The binder covered a largely hydrophobic surface on a zinc-finger domain-containing protein from Candidatus Rokubacteria bacterium. Helices rich in leucine formed most of this surface, with a valine-rich loop alongside and charged residues at the rim.

Target sequence: MSASACAEPLDLSVLIDHWLGDLAPDEDERAEEHLLGCAACSKRMGDLVALTGGVRSLANLGVVRAVVTGAFLERLIDEGLRVREYRLAPGGSVECTVTPSDDLVAARLAADLRGVPHVDLVKCDAEGREKNRLKDIPLSASAQEVVFLERIDHIRALPACVQRVRLVAPDAGGDRLLAEYTFVHTRSSHD

Starting binder, a 64-residue minibinder: MTEEEVEKIFIDIVKDYQKENGEDAEFDPEEMIELLVEKFAPDFDAEELEEYLKELFSKFFGIN

Co-folded model of the target and the binder:
């Protein structure tokens, strides 16, 4: 059965932001009013909601990628995912220990990202040698952080060590460093 | 289609992928979207589903 057309359909971006709770109050109110009166957009919203459960499962399994948006992270926490959060300013350092009761670890990496459409996240050893790189992370114009997730079992397997993480903007001359962060992993072999 | 039915399909695709590529393999987002569109095509319009998934991945994972 084909749905009736809508003369002014809501953008998918608006529908998803509504689900995330990431609309300004006046925008959210207008979206709610439209959804109450529009069968076509209500159907689209229902389809999106069904898909969000599947996409959420990918994040819970840690299989898509390490980087998530802050709005999505907040939604996962609200739905009961046990996340150990670390918040770091540029140049910041944290000591991190995880427990068996955590599901995921989240690092919120604050940075000045103005005018930067994409970044790479570079994981380095204590000496600054690159070990892993997540390339081409797109940023919204208003982005003020990058959030990355790690599976608890990966962190539990790490030896006590120092890991450096960099946000860089690659160009023809090499990487332009935007910020660097230090994670001091300590082993929790007991309590 | 219920949320539970959708979730089961996503999990099955992940399991099949890990079986071929290793349990620690990360998915390429574009490849994942292609697999999902193929799997759901009978129940969703393929172009509409691709648009939905791209936007969800963008909003959830910062991917374009």
């Amino acid at each position: 059965m084909s749905a009736s057309a809508c003369a002014e359909p809501l953008d998918l971006s608006v529908l998803i932001d509504h689900w995330l709770g990431d609309l300004a109050p006046d925008e959210d109110e207008r979206a709610e009013e439209h959804l109450l009166g529009c069968a076509a957009c209500s159907k689209r919203m229902g389809d999106l909601v069904a898909l969000t459960g599947g996409v959420r499962s990918l994040a819970n399994l840690g299989v898509v990628r390490a980087v998530v948006t802050g709005a999505f992270l907040e939604r996962l926490i609200d739905e009961g995912l046990r996340v150990r959060e670390y918040r770091l300013a540029p140049g910041g350092s944290v000591e991190c220990t995880v427990t068996p009761s955590d599901d995921l670890v989240a690092a919120r990496l604050a940075a000045d990202l103005r005018g930067v459409p994409h970044v790479d996240l570079v994981k380095c050893d204590a000496e600054g040698r690159e070990k892993n790189r997540l390339k081409d992370i797109p940023l919204s114009a208003s982005a003020q952080e990058v959030v990355f997730l790690e599976r608890i079992d990966h962190i539990r397997a790490l030896p006590a060590c120092v890991q450096r993480v960099r946000l860089v903007a690659p160009d023809a001359g090499g990487d332009r460093l935007l910020a660097e962060y230090t994670f001091v992993h300590t082993r929790s072999s007991h309590d | 289609m219920t949320e539970e039915e959708v979730e089961k399909i996503f999990i099955d695709i992940v399991k099949d992928y890990q079986k071929e590529n290793g349990e620690d393999a990360e998915f390429d987002p574009e490849e994942m979207i292609e697999l999902l569109v193929e799997k759901f095509a009978p129940d969703f319009d393929a172009e509409e589903l691709e648009e939905y998934l791209k936007e969800l991945f963008s909003k959830f994972f910062g991917i374009n």

All structures and binding effects here were computed, and none was measured. Each round mutated the incumbent, the best binder so far, and was compared with it.

Round 1 introduced E48R and L56K in the binder's third helix. Glu48 had grazed target Arg44, while Leu56 lay against target Ile16, Leu48, Leu51, Thr52 and Val55. Predicted binding was sharply reduced, and no reliable complex emerged. Burying a charge in that greasy patch was the likeliest cause.

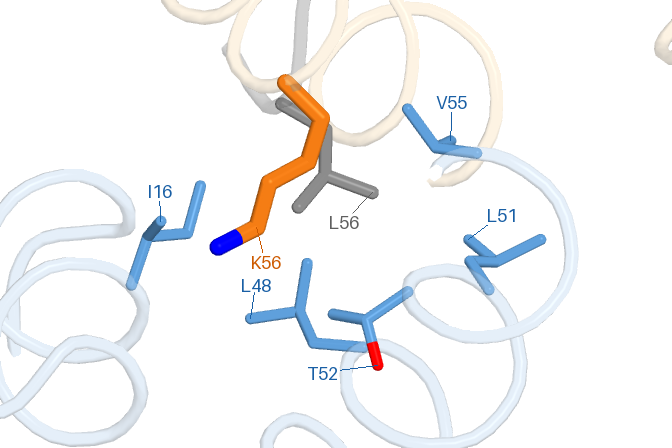
L56K overlaid on the incumbent's pose near target Ile16, Leu51 and Val55, with the old side chain gray, the new one orange and target residues blue. Each close-up shows one of several predicted models, with close polar atoms joined by dashes; a bond that most other predictions lack is treated as absent in the text.

Round 2 combined E26Q, L49F and E51R. Glu26, in a loop, had brushed target Arg65 and Leu134, while Leu49 touched target Leu51 and Glu51 touched target Leu12. Predicted binding was essentially unchanged, so the incumbent stayed. Gln26 hydrogen-bonded to the target's Gly62 backbone, Phe49 kept the leucine's contact, and Arg51 hardly reached Leu12. These positions seemed tolerant.

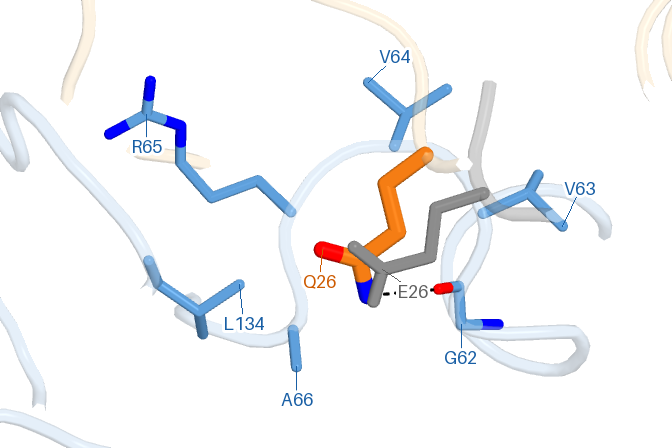
E26Q beside target Gly62, Val63, Arg65 and Leu134.

Round 3 tried E7Y, E55D and F61Y. Glu7 had hydrogen-bonded to target Ser57, Glu55 rested on target Leu12, Ser13 and Ile16, and Phe61 sat among target Val55, Ala59, Val64, Val68 and Phe72. The variant was expected to be a much weaker binder and could not be placed with confidence. Tyrosine's hydroxyl may have suited Phe61's nonpolar pocket poorly.

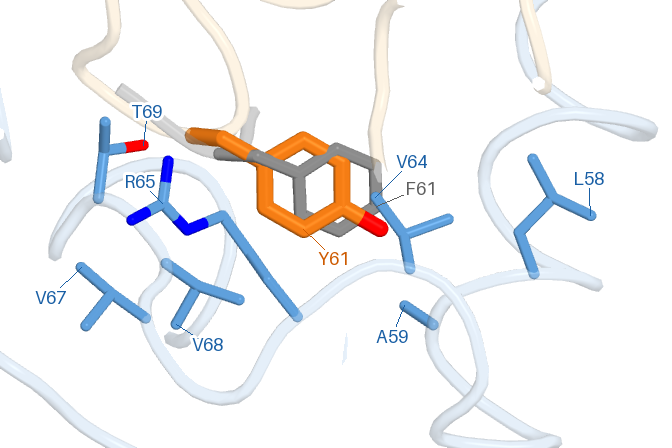
F61Y overlaid on the incumbent's pose near target Ala59, Val64 and Val68.

Round 4 made F10Y, E51M and I63Y. Phe10, in the first helix, had covered target Gly54, Val55 and Leu58. Glu51 touched target Leu12, and Ile63 skimmed target Val64 and Arg65. By the score the result was far inferior, with no dependable pose. Phe10's snug seat may have left no room for a hydroxyl.

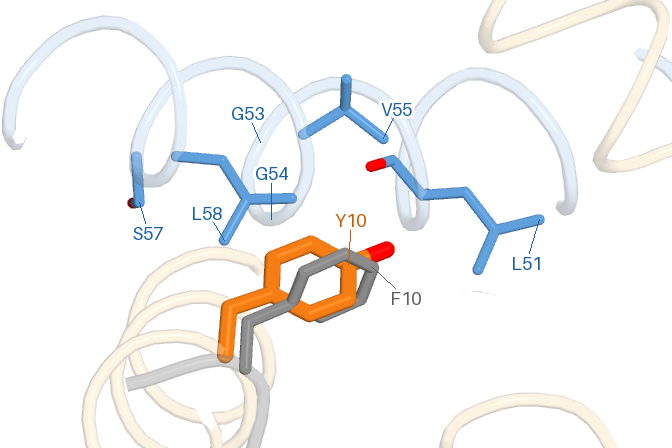
F10Y overlaid on the incumbent's pose near target Gly54, Val55 and Leu58.

In round 5, Y52K replaced a ring lying on target Leu12, Leu48 and Leu51, and F61M replaced the one in the valine-lined pocket. Predicted binding was reduced. The binder shifted and lost its hydrogen bond to target Ser57. Lys52 reached target Leu12 and Ile16, and Met61 kept only Ala59, suggesting that flexible chains filled these sites less well than rings.

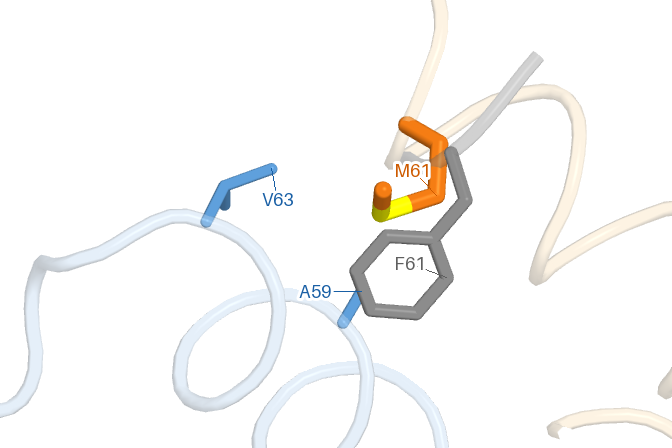
F61M near target Ala59 and Val63, with the old binder overlaid on the new pose.

Round 6 paired E7D, shortening the hydrogen-bond partner of target Ser57, with F61Y in the pocket by target Val64 and Val68. A much weaker binder was expected, and its placement was uncertain. The echo of round 3 cast suspicion on Tyr61, although both variants had also lost Glu7.

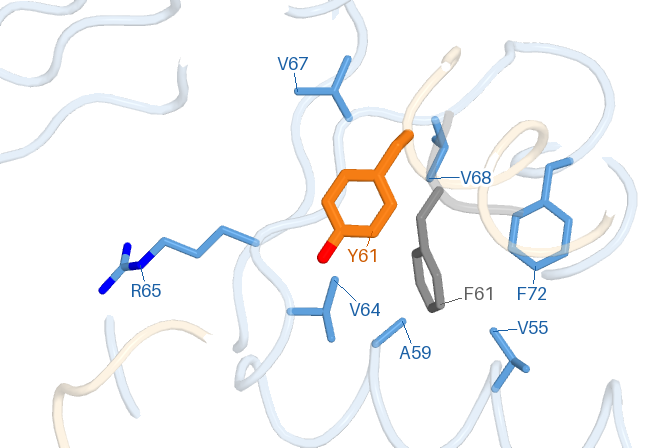
F61Y among target Val55, Ala59, Val64, Val68 and Phe72.

Round 7 brought E51S, F57L and K59L. Glu51 had touched target Leu12, and Phe57 target Val55. Lys59 had crossed target Ile16, hydrogen-bonding to Ser13 and forming a salt bridge with Asp17. Predicted binding fell steeply, leaving no credible pose. Leucine could supply neither polar interaction, which plausibly contributed.

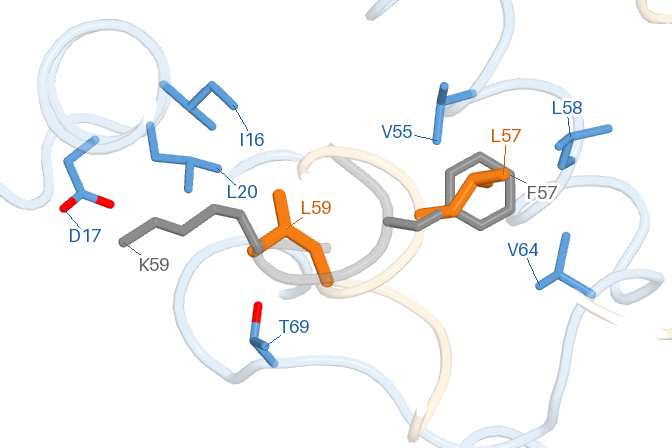
K59L and F57L overlaid on the incumbent's pose near target Ile16, Asp17 and Val55.

Round 8 tested F10W, enlarging the ring on target Gly54, Val55 and Leu58, with I63D at the fringe by target Val64 and Arg65. The variant was far inferior by the score. Trp10 hydrogen-bonded to the target's Leu51 backbone, but the binder moved, and Trp10, Phe57 and Phe61 all lacked contact with target Val55. The larger ring may have pried the surfaces apart.

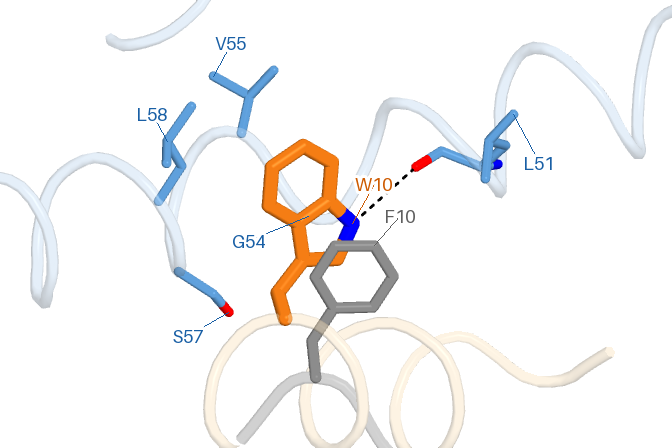
F10W against target Leu51, Gly54, Val55 and Leu58.

Round 9 combined E3K, F10A and F27V. Glu3 had grazed target Val49 and Ala50, Phe10 covered target Gly54, Val55 and Leu58, and Phe27 leaned on target Val63. Predicted binding was greatly reduced, and the modelled complex was unreliable. Removing both rings probably sacrificed too much hydrophobic surface.

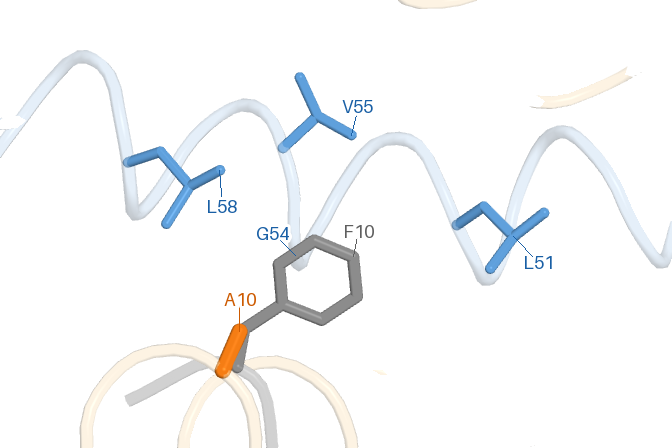
F10A overlaid on the incumbent's pose near target Gly54, Val55 and Leu58.

Round 10 made V14A and E55A. Val14 had touched target Val63, and Glu55 had lain on target Leu12, Ser13 and Ile16. This variant was expected to be a stronger binder and became the incumbent. Ala14 only skimmed the target, and Ala55 kept Leu12. Binder Gln18 now hydrogen-bonded to the target's Leu61 backbone and touched Val63, while binder Tyr52 reached target Arg44. Less bulk at 14 may have let Gln18 approach, and alanine at 55 favors helix and removes a charge near hydrophobic residues, but neither was tested alone.

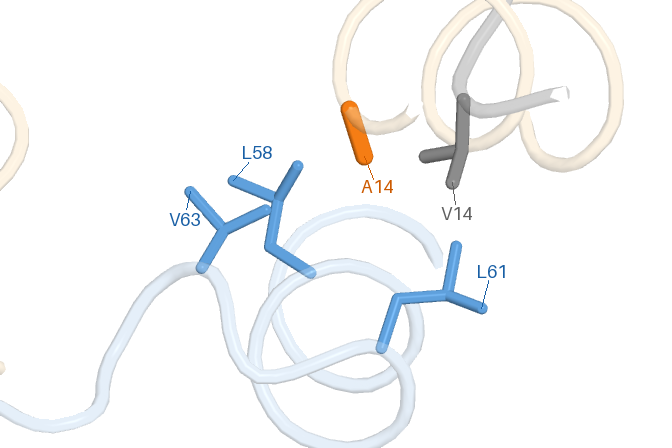
V14A facing target Leu58, Leu61 and Val63.

Round 11 tried E3R, V6I and F60I. Glu3 had touched target Ala50, Val6 target Ala50 and Leu51, and Phe60 target Trp19, Leu20, Thr52, Val55 and Phe72. Predicted binding held about level, and the mutations were not kept. Arg3 made only glancing contact, and Ile6 lost Leu51. Ile60 retained Val55, Phe72 and the backbone hydrogen bond to target Thr69, so the ring appeared dispensable.

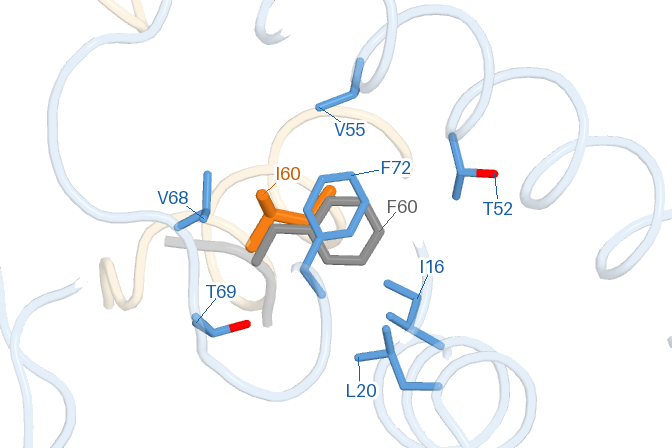
F60I near target Leu20, Val55, Thr69 and Phe72.

Round 12 introduced E26I, E51M and F61M. Glu26 had brushed target Leu134, Glu51 touched target Leu12, and Phe61 rested on target Val55, Val64 and Val68. The score rated it far inferior. Ile26 settled on target Asn132 and Leu134, but Met51 hardly met Leu12, and Met61 touched only Ala59 and Val64. Methionine again seemed to underfill the pocket.

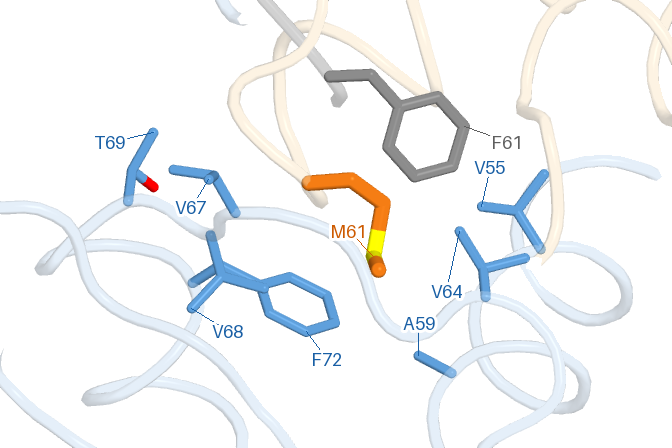
F61M among target Val55, Ala59, Val64 and Val68.

Round 13 applied F10V, A55E and F60I. Phe10 had spanned target Leu51, Gly54, Val55 and Leu58, Ala55 touched target Leu12, and Phe60 reached from target Trp19 to Phe72. A far weaker binder was expected, with no trustworthy pose. Since Ile60 had been tolerated and Glu55 was the original residue, shrinking Phe10 was the main suspect.

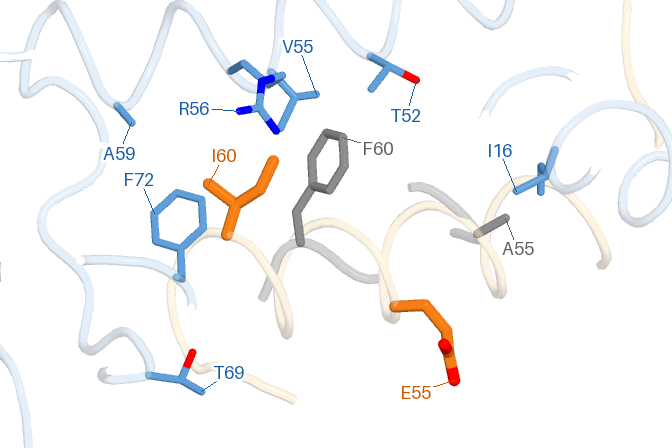
F60I and A55E near target Ile16, Thr52, Val55 and Phe72.

Round 14 paired E3R, at the contact with target Ala50, and A14F, where alanine had skimmed target Leu58, Leu61 and Val63. Predicted binding dropped markedly. Arg3 touched the target only lightly. Phe14 pressed on Leu58 and Val63, but binder Gln18 lost its hydrogen bond and packing, and binder Glu7 lost its bond to target Ser57. The ring probably crowded out these interactions.

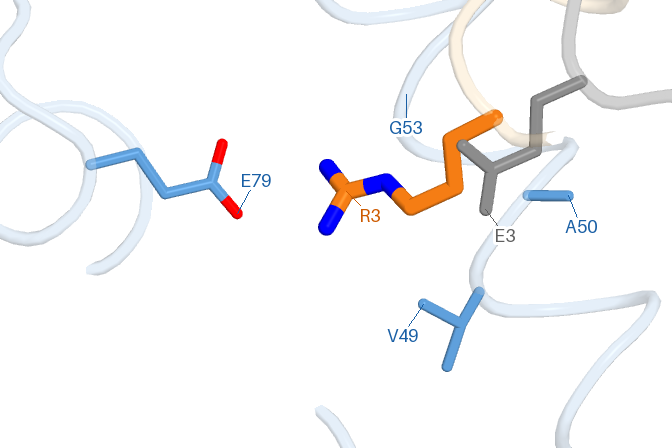
E3R near target Val49, Ala50, Gly53 and Glu79.

Round 15 made E23H and K59Q. Glu23, in a loop, had grazed target Arg65 and His154, while Lys59 formed the salt bridge with target Asp17. The variant was much inferior by the score, and its position could not be trusted. Glutamine is polar but neutral, which suggested that lysine's charge mattered.

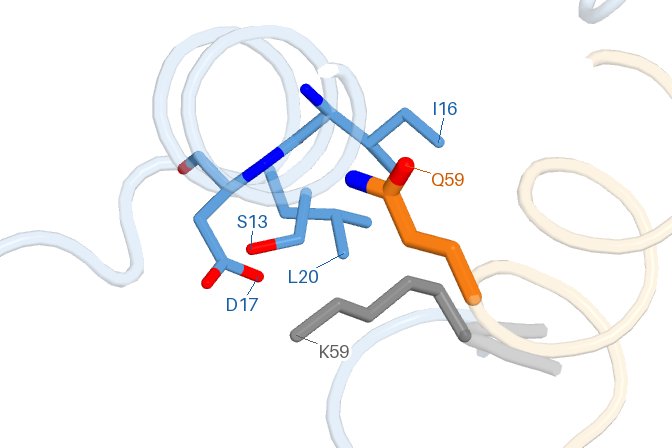
K59Q overlaid on the incumbent's pose near target Ser13, Ile16 and Asp17.

Round 16 combined F10W, at the ring spanning target Leu51 to Leu58, with K59H, at the partner of target Asp17. Predicted binding was heavily reduced. Trp10 again traded Val55 for a hydrogen bond to the target's Leu51 backbone. His59 lay on target Ile16, Leu20 and Ala71 without the salt bridge. The new contacts apparently could not repay those losses.

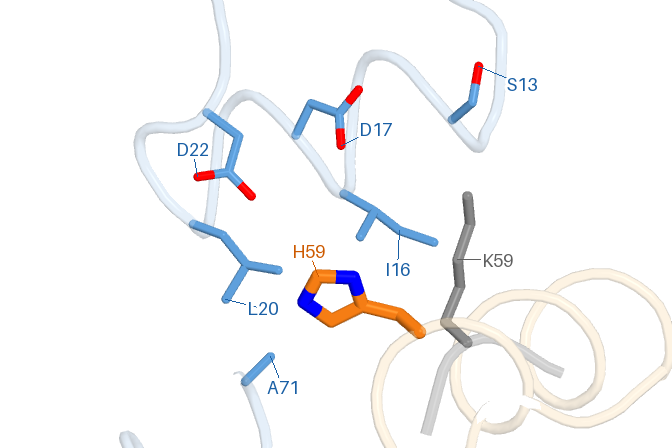
K59H near target Ile16, Asp17, Leu20 and Ala71.

Round 17 tested E3R, F44H and F60I. Glu3 had touched target Ala50, Phe44 lay in a loop against target Asp47 and Leu51, and Phe60 contacted target Trp19, Leu20, Thr52, Val55 and Phe72. Predicted binding was improved, making this the incumbent. Arg3 stayed on Ala50, and Ile60 held Val55 and Phe72 while adding a backbone hydrogen bond to target Thr69. His44 made no lasting contact, but binder Met1 now met Asp47 and Leu51, and binder Glu7 lost its bond to target Ser57. Round 11 had shared E3R and F60I, so the gain may have come from F44H making room for Met1, or from keeping Val6.

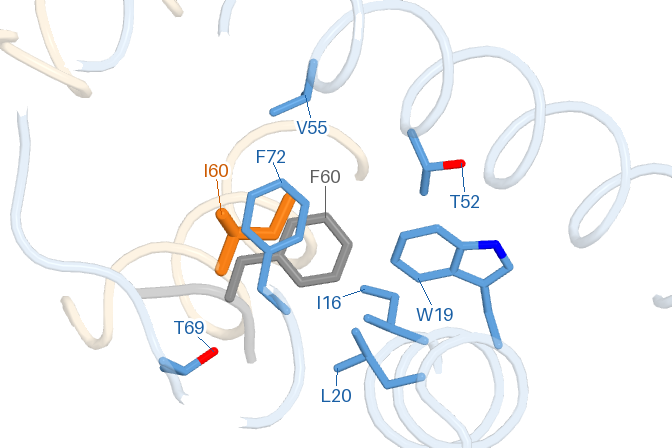
F60I near target Trp19, Val55, Thr69 and Phe72.

Round 18 tried R3F, A14F and Y52W. Arg3 had touched target Ala50, Ala14 skimmed target Leu58, Leu61 and Val63, and Tyr52 lay across target Leu12, Arg44, Asp47, Leu48 and Leu51. The result was expected to be a much weaker binder. Phe3 added target Val49, but Trp52 and binder Phe10 both lost Leu51. Phe14 met Leu58 and Val63, and binder Gln18 again lost its hydrogen bond, consistent with crowding.

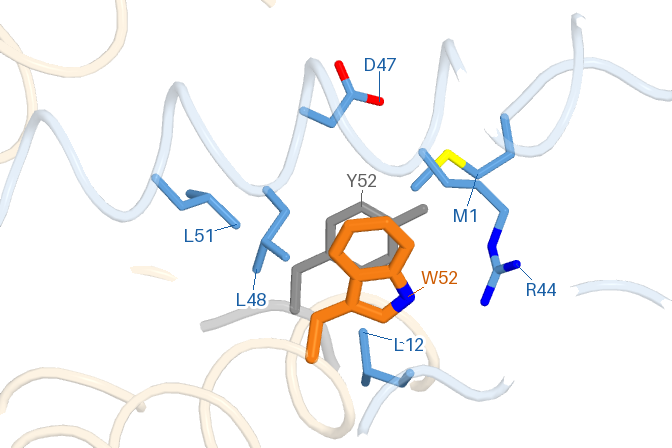
Y52W beside target Leu12, Arg44, Asp47, Leu48 and Leu51.

The best design came from round 17 and carried E3R, V14A, F44H, E55A and F60I. It was far superior to the start by the score, with a confidently predicted interface.

Final binder: MTREEVEKIFIDIAKDYQKENGEDAEFDPEEMIELLVEKFAPDHDAEELEEYLKALFSKIFGIN

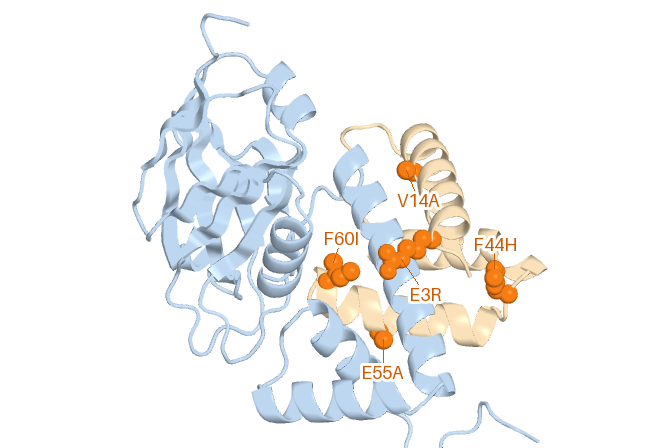
The final complex, with the target pale blue, the binder pale orange and mutated side chains as orange spheres.

Overall, the predictions favored a closely fitted hydrophobic core, though mutations were always tested in groups. It comprised binder Phe10 over target Gly54, Val55 and Leu58, Phe61 against target Val64 and Val68, Leu56 by target Ile16, and Tyr52 across target Leu12, Leu48 and Leu51. Around it, they favored a positive charge at binder position 59 for target Asp17, alanine at 14 and 55, and Gln18 free to reach the target's Leu61 backbone. Position 60 accepted isoleucine or phenylalanine, with its backbone bonded to target Thr69. The changes to avoid were replacing Phe10 or Phe61 even with another aromatic, burying a charge at 56, neutralizing Lys59 and placing a bulky ring at 14.